# Shaping an antibody against a DUF3892 protein

The target is a DUF3892 domain-containing protein from Nannocystis.

Target sequence, whose residues carry no prefix: MIEKLPPGTFDRMSLYYITHATTESGAVTKLKASQDVRTALGQVMTKADMIRLLEHGHHGAETWHAGKSAPVRVIDGRYLRSDANDTRADNLGDLPPV

Starting antibody Fv, with heavy (H:) and light (L:) chains each numbered sequentially: VH: EVQLQQSGPELVQPGASVKISCKTSGYTFTDRAIHWVKQSHGKSLEWIGGISPYFDLISYKQSFKDKATLTVDKSSSTAYMELNSLTSEDSAVYYCATGRLHYWGQGTLVTVSA VL: DILLTQSPAILSVSPGERVSFSCRASQSVRSYLHWFQQRINGSPRLLIEYASSLASGIPSRFSGSGSGTDFTLTINSVESEDIADYYCQQWFGNAYTFGSGTKLEIK

This is the structural model for those sequences.
Amino acid sequence: MIEKLPPGTFDRMSLYYITHATTESGAVTKLKASQDVRTALGQVMTKADMIRLLEHGHHGAETWHAGKSAPVRVIDGRYLRSDANDTRADNLGDLPPV
Amino acid sequence: EVQLQQSGPELVQPGASVKISCKTSGYTFTDRAIHWVKQSHGKSLEWIGGISPYFDLISYKQSFKDKATLTVDKSSSTAYMELNSLTSEDSAVYYCATGRLHYWGQGTLVTVSA
Amino acid sequence: DILLTQSPAILSVSPGERVSFSCRASQSVRSYLHWFQQRINGSPRLLIEYASSLASGIPSRFSGSGSGTDFTLTINSVESEDIADYYCQQWFGNAYTFGSGTKLEIK
Repeated sequence: MIEKLPPGTFDRMSLYYITHATTESGAVTKLKASQDVRTALGQVMTKADMIRLLEHGHHGAETWHAGKSAPVRVIDGRYLRSDANDTRADNLGDLPPV
Repeated sequence: EVQLQQSGPELVQPGASVKISCKTSGYTFTDRAIHWVKQSHGKSLEWIGGISPYFDLISYKQSFKDKATLTVDKSSSTAYMELNSLTSEDSAVYYCATGRLHYWGQGTLVTVSA
Repeated sequence: DILLTQSPAILSVSPGERVSFSCRASQSVRSYLHWFQQRINGSPRLLIEYASSLASGIPSRFSGSGSGTDFTLTINSVESEDIADYYCQQWFGNAYTFGSGTKLEIK
């Protein structure tokens, strides 16, 4: 059961840091995201949940690993990528599993 | 094949209201927000506000809070913007666009007669 | 609001030339800077998202670079169909804002 995420507001961007991702057969199935990378607190969500947040234009996401971040974008309404590549597949880099 | 089809041009008197429609197709309506953008003749683009049918969220740029009202009709996959108390400063082309501004309507010209 | 300043207001170049458009933000928008093309009587069209990512269907002659406050859109070999106004846009701050635009003319 996927919980509905709390919405941000359109007059202030909500930025999420994706710190963990589980990949099965090359596709992201779930991920963990937090607004504060210094705590262990985060929200586990599906790829579909993250895409929905990003498709509303008021939420942003970045990968976070070892002090480095990269913006995450949606490809073809279905895939998440942290690189400038338009390949129709997920790629969030080498994030640890959820 | 995401498409946003806006209602036709409006010629209105000062003090009146106008309601512009933005009918969407080619995607599940609740999956994306709809944002509205103003472009006055010969000027840049200005964000008015956005509405999220999934999150039930409406936000306005502060300068448009008393001018614009955003609504949706989920059953017809249509977003609306109503502009009230029109003045000549409201004469512009108004666009609707999806949440990341990937897809845009064709624009609706509103002319407020001076 | 974050002010986006575009320069110059008009670029006039010959076909085949390389051209660059500048956008400066009044405060950091990190990589949340996007570029749009608007042809005469047309709607805005997304070219570049997240400073450097080419949008679907956009020719590879377009590219973007920069982060923080200074951003550049480049067309590496201008074609006549590129006659348009070009806008930068951000959504890192409290609201979307757009730059004032740069008009590209082809000699």

All structures and outcomes here are computed predictions, not experimental measurements.

## 1. L:Asn94 to Glu

Is this CDR-L3 change a good or bad idea for binding?

Result: Bad idea; predicted affinity drops. The asparagine only grazes Phe10, Asp11 and Arg12, and the mutant has no reliable pose. A negative charge near Asp11 may be unwelcome.

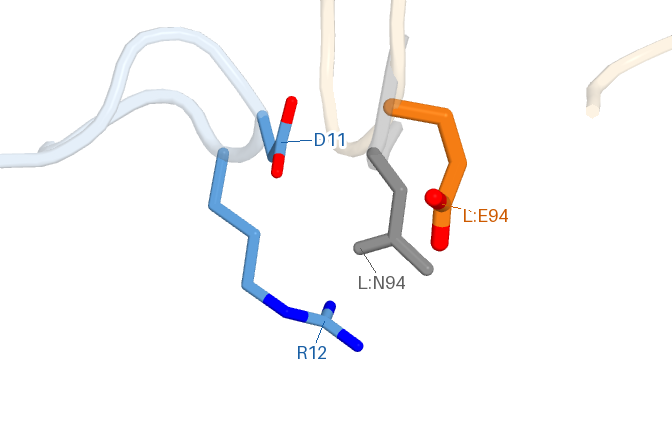
L:Asn94 to Glu near Asp11 and Arg12, with the old side chain gray, the new orange and target residues blue. Each close-up shows one of several predicted models, with close polar atoms joined by dashes; some don't hold up in repeat predictions, and the text doesn't count them.

## 2. H:Tyr54 to Glu

Does this CDR-H2 change increase binding, decrease it or leave it unchanged?

Result: Predicted binding decreases. The tyrosine rests against Lys4 and Arg52. Glutamate could complement their charges, yet no dependable pose emerges, suggesting that the ring's packing matters more.

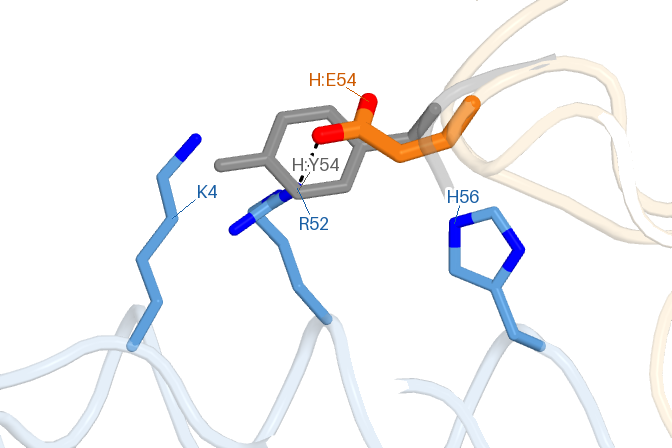
H:Tyr54 to Glu near Lys4, Arg52 and His56.

## 3. H:Phe55 to Arg

True or false: this CDR-H2 change costs binding.

Result: True, binding is predicted to fall. Phenylalanine nestles against Pro7, Leu53 and His56, a largely nonpolar patch that probably suits a charge poorly. The mutant's placement is uncertain.

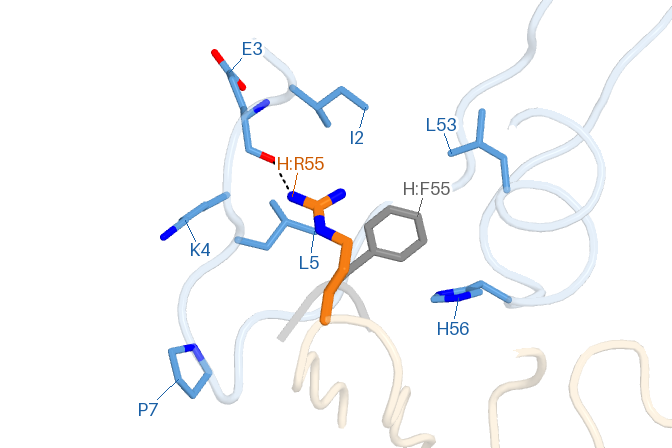
H:Phe55 to Arg near Pro7, Leu53 and His56.

## 4. L:Arg30 to Met

Is methionine a good or bad idea at this CDR-L1 position?

Result: Bad idea; modelled affinity falls. Arginine hydrogen-bonds to Tyr17 and forms a salt bridge with Glu62. Methionine cannot replace that polar chemistry, and the mutant lacks a trustworthy pose.

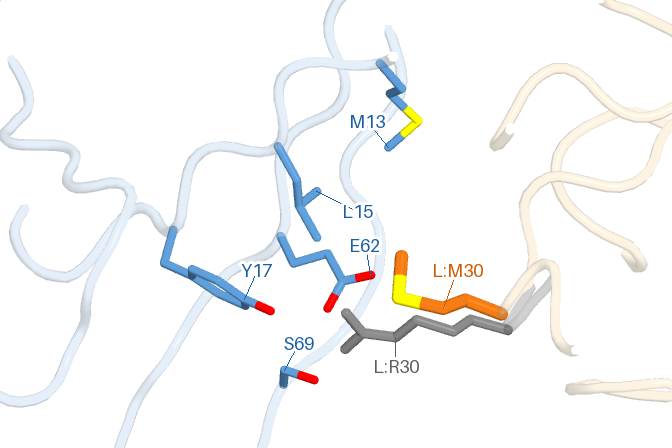
L:Arg30 to Met near Tyr17 and Glu62, with the mutant overlaid on the earlier design's pose.

## 5. L:Arg30 to Asn

With asparagine instead, is binding increased, decreased or unchanged?

Result: Decreased, by prediction. Again the pose is unresolved. Asparagine can hydrogen-bond but is short and neutral, so both substitutions suggest that Glu62 wants a long, positive partner.

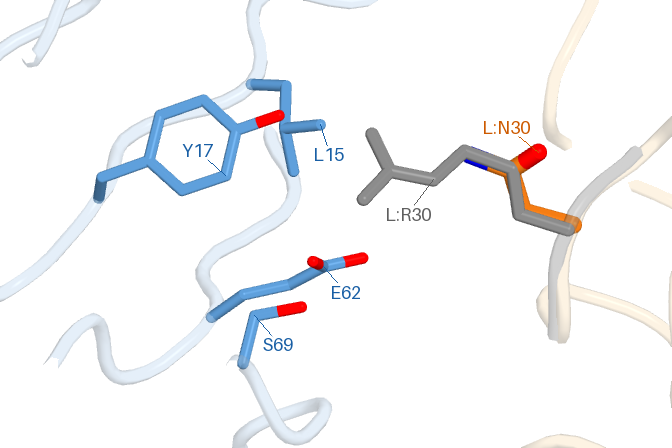
L:Arg30 to Asn near Tyr17 and Glu62.

## 6. H:Ala33 to Ser

True or false: this CDR-H1 change weakens binding.

Result: False; predicted binding improves, and this mutant becomes the running best. Serine keeps alanine's packing against Phe10 and His56 and adds a hydrogen bond to the His56 backbone, while its own backbone bonds to that of Glu55. Its small size probably permits this close approach.

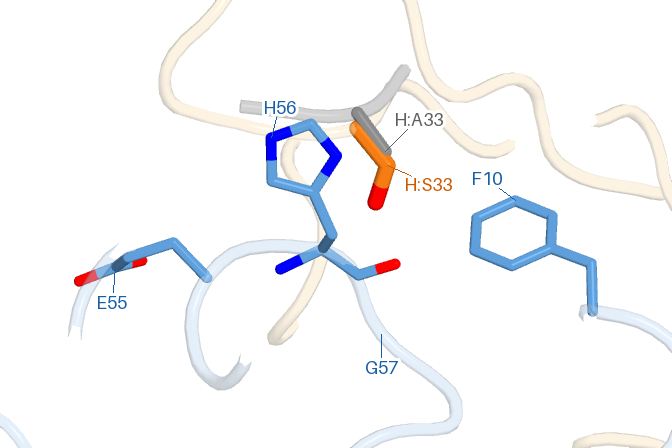
H:Ala33 to Ser near Phe10, Glu55 and His56.

## 7. L:Ser53 to Trp

Is a much larger CDR-L2 side chain a good or bad idea?

Result: Good idea; predicted affinity rises, and the change is kept. Serine touches and hydrogen-bonds to Arg73 alone. Tryptophan gives up that bond but spreads across Pro71, Arg73, Ser82, Asp83 and Ala84, which plausibly explains the gain. Nearby, L:Tyr50 gains a hydrogen bond to the Val72 backbone, and the L:Leu54 backbone bonds to Arg73.

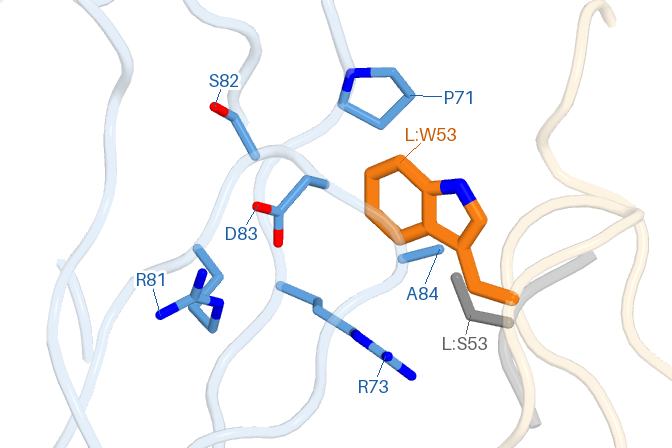
L:Ser53 to Trp near Pro71, Arg73 and Ser82 through Ala84.

## 8. L:Trp53 to Leu

Does leucine here raise binding, lower it or leave it alone?

Result: It lowers computed binding. Leucine reaches only Arg73 and Ala84, and L:Tyr50 loses its bond to Val72. Hydrophobicity without the ring's breadth seems insufficient, so tryptophan stays.

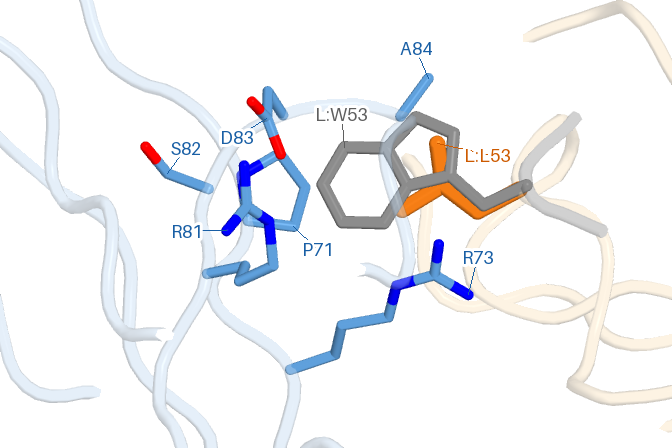
L:Trp53 to Leu near Pro71, Arg73 and Ala84.

## 9. H:Ser33 to Ala and L:Tyr96 to Trp

True or false: together these changes sacrifice binding.

Result: False; predicted binding is about the same, and neither is kept. Alanine retains the backbone bond to Glu55. In CDR-L3, tryptophan packs against His58 as tyrosine does and adds a hydrogen bond to it, while H:Arg32 loses its Glu55 salt bridge. Gains and losses may cancel, but the changes' separate effects are unknown.

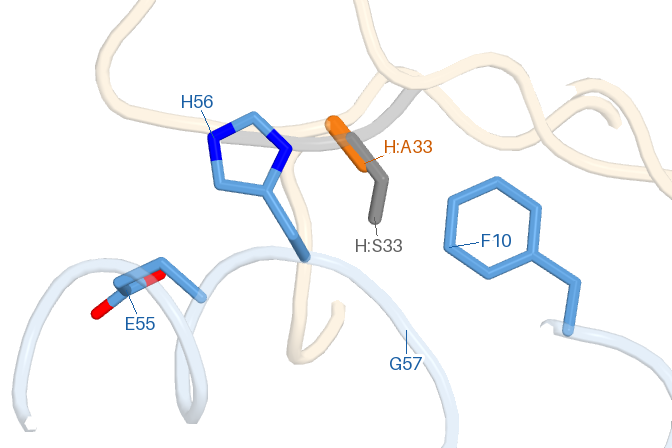
H:Ser33 to Ala near Phe10, Glu55 and His56.

## 10. L:Leu54 to Asp

Is a negative charge at this CDR-L2 position a good or bad idea?

Result: Neither, really; modelled binding holds steady, and leucine stays. Both residues bond to Arg73 through their backbone, which probably explains why the side chain matters little.

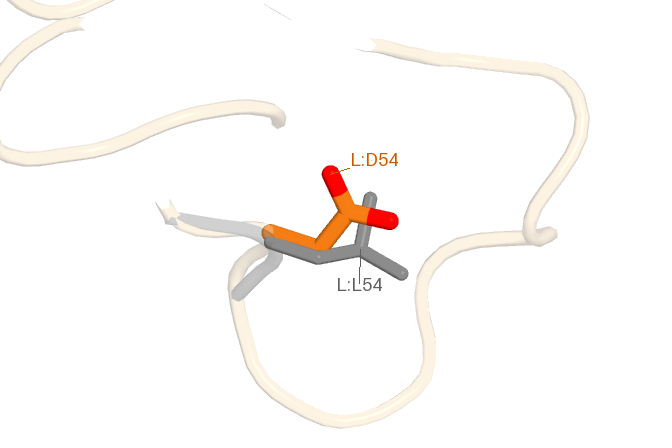
L:Leu54 to Asp, with no target residue close enough to draw.

## 11. H:Ser33 to Leu

Would you class binding as increased, decreased or unchanged?

Result: Decreased, in the prediction. Leucine keeps the backbone bond to Glu55 but loses packing against His56, and neighboring H:Arg32 stops packing against Glu55. Since both alanine and serine fit, bulk is the likely problem.

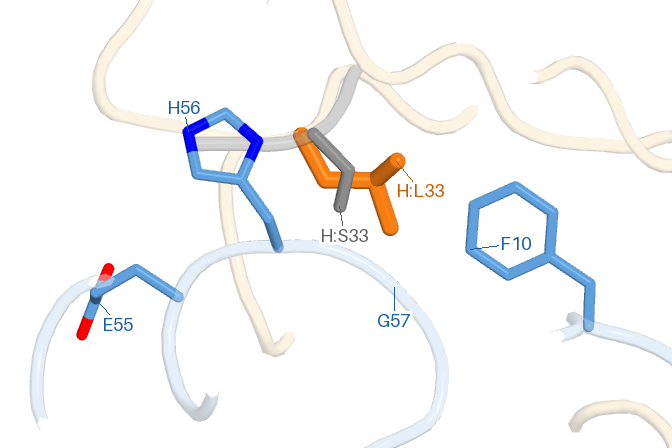
H:Ser33 to Leu near Phe10, Glu55 and His56.

## 12. H:Gly50 to Trp

True or false: adding this ring to CDR-H2 costs binding.

Result: False; the mutant gains predicted binding and becomes the running best. Glycine scarcely reaches Phe10, whereas tryptophan lies against Gly57 and hydrogen-bonds to His58. H:Ser52 and H:Ser59 lose their packing on Phe10, but L:Tyr96 gains a bond to the Gly57 backbone. The ring appears to fill unused space.

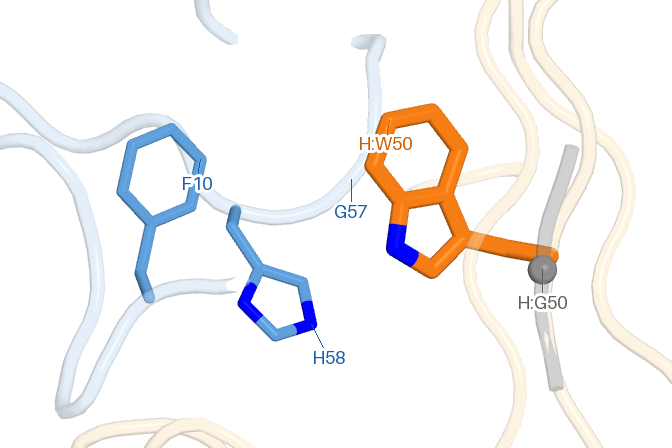
H:Gly50 to Trp near Phe10, Gly57 and His58.

## 13. H:Asp31 to Leu and L:Trp53 to Gln

Is this pair a good or bad idea?

Result: Bad idea; predicted affinity drops sharply. In the running best, the aspartate's backbone bonds to His56 and the tryptophan covers the patch around Arg73. The mutant has no credible pose. Losing the ring plausibly contributes, though neither change is tested alone.

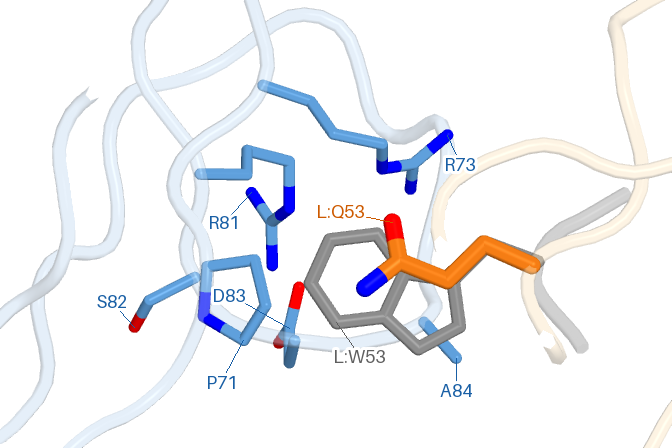
L:Trp53 to Gln near Pro71, Arg73 and Ala84.

## 14. H:Arg32 to Lys and L:Tyr50 to Phe

Do these conservative changes increase binding, decrease it or leave it unchanged?

Result: They increase predicted binding, and both are carried forward. In CDR-H1, lysine preserves the Glu55 packing and the backbone bond to His56, and forms a Glu55 salt bridge that arginine lacks by this stage. In CDR-L2, phenylalanine sits against Pro71 and Arg73 just as tyrosine does. H:Leu57 also gains contact with the target's Leu5. The salt bridge may help, but neither change can claim the credit alone.

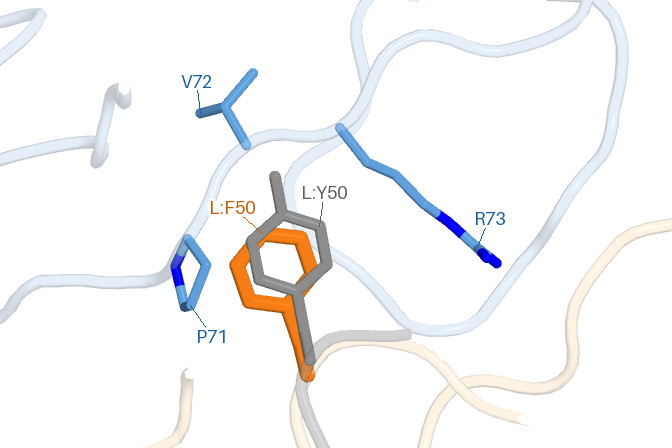
L:Tyr50 to Phe near Pro71, Val72 and Arg73.

## 15. L:Trp53 to Ser

True or false: restoring the original serine now costs binding.

Result: True, predicted binding is lost, so tryptophan remains. Serine touches only Arg73 and Ala84, and the backbone bond from L:Leu54 to Arg73 disappears. As with leucine, reduced coverage is the likely cause.

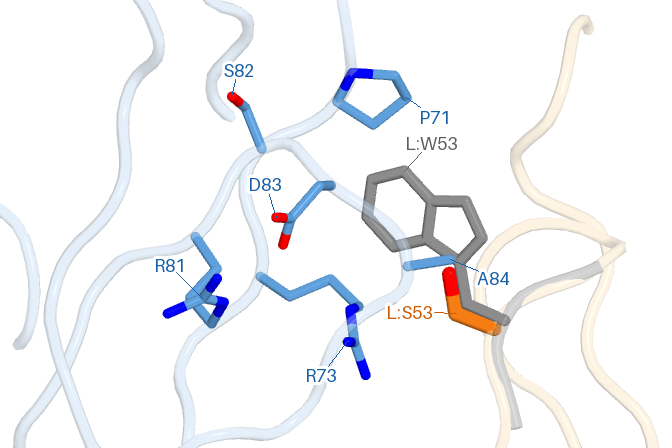
L:Trp53 to Ser near Pro71, Arg73 and Ala84.

## 16. L:Tyr32 to Trp and L:Trp91 to Ser

Is it a good or bad idea to enlarge one aromatic residue and remove another?

Result: Bad idea; computed affinity falls steeply. In CDR-L1, the new tryptophan keeps tyrosine's contacts with Met13 and Glu62 and extends to Leu15, Gly60 and Ala61. In CDR-L3, serine only brushes Met13, giving up tryptophan's packing on Met13 and Gly60 and its backbone bond to His58. That loss probably dominates, although the pair is not separated.

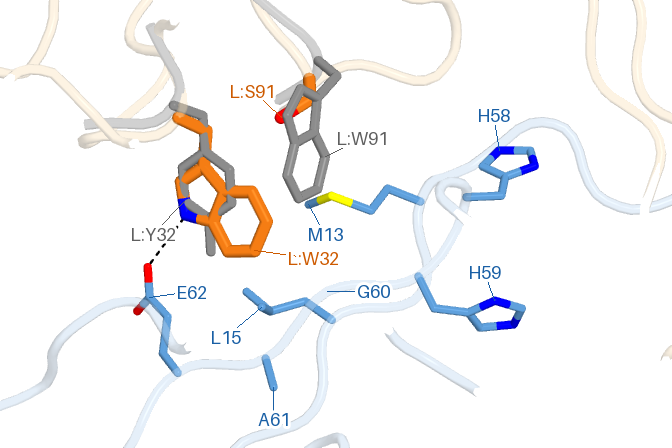
L:Tyr32 to Trp and L:Trp91 to Ser near Met13, His58, Gly60 and Glu62.

## 17. H:Asp31 to His and L:Gly93 to Arg

Is binding increased, decreased or unchanged by this pair?

Result: Decreased, as modelled, so neither is kept. Histidine preserves aspartate's backbone bond to His56. In CDR-L3, arginine loses glycine's backbone bond to His58 and barely reaches Asp11. Glycine's flexibility may enable that bond, but either change could be responsible.

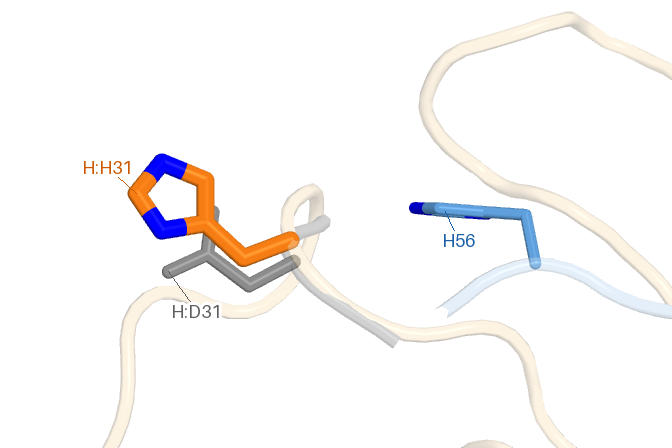
H:Asp31 to His near His56.

## What this target wants

The overall best is mutant 14, carrying H:Lys32, H:Ser33, H:Trp50, L:Phe50 and L:Trp53. It is predicted to bind far better than the starting design, with a confidently modelled interface.

Final sequence: VH: EVQLQQSGPELVQPGASVKISCKTSGYTFTDKSIHWVKQSHGKSLEWIGWISPYFDLISYKQSFKDKATLTVDKSSSTAYMELNSLTSEDSAVYYCATGRLHYWGQGTLVTVSA VL: DILLTQSPAILSVSPGERVSFSCRASQSVRSYLHWFQQRINGSPRLLIEFASWLASGIPSRFSGSGSGTDFTLTINSVESEDIADYYCQQWFGNAYTFGSGTKLEIK

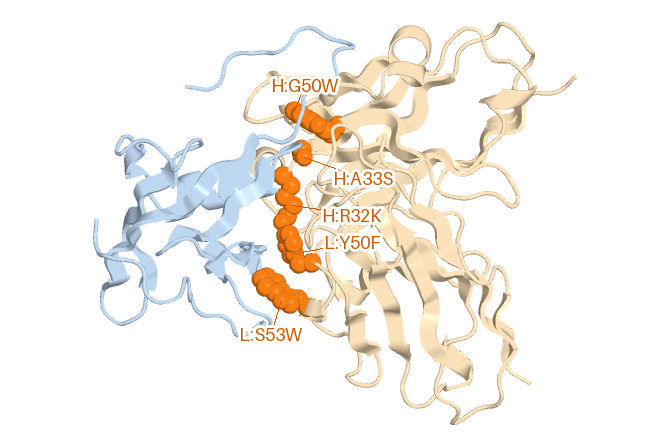
The final complex, with the target pale blue, the binder pale orange and the changed side chains as orange spheres.

The predictions favor a close grip on the target's stretch from Glu55 to His58, much of it through backbone hydrogen bonds. That calls for a small residue at H:33 and tryptophan at H:50, and probably for keeping L:Gly93.

Around that center, they favor aromatic packing: L:Trp53 and L:Phe50 over Pro71 and Arg73, H:Tyr54 against Arg52, H:Phe55 against Leu53 and His56, and probably L:Trp91 against Met13 and Gly60. Positive side chains meet the glutamates, with L:Arg30 at Glu62 and H:Lys32 at Glu55, while framework L:Glu49 pairs with Arg73.

The predictions argue against bulk at H:33, a smaller residue at L:53, neutralizing L:30, glutamate at L:94, and trading the CDR-H2 rings at H:54 and H:55 for charges, even where an opposite charge lies nearby.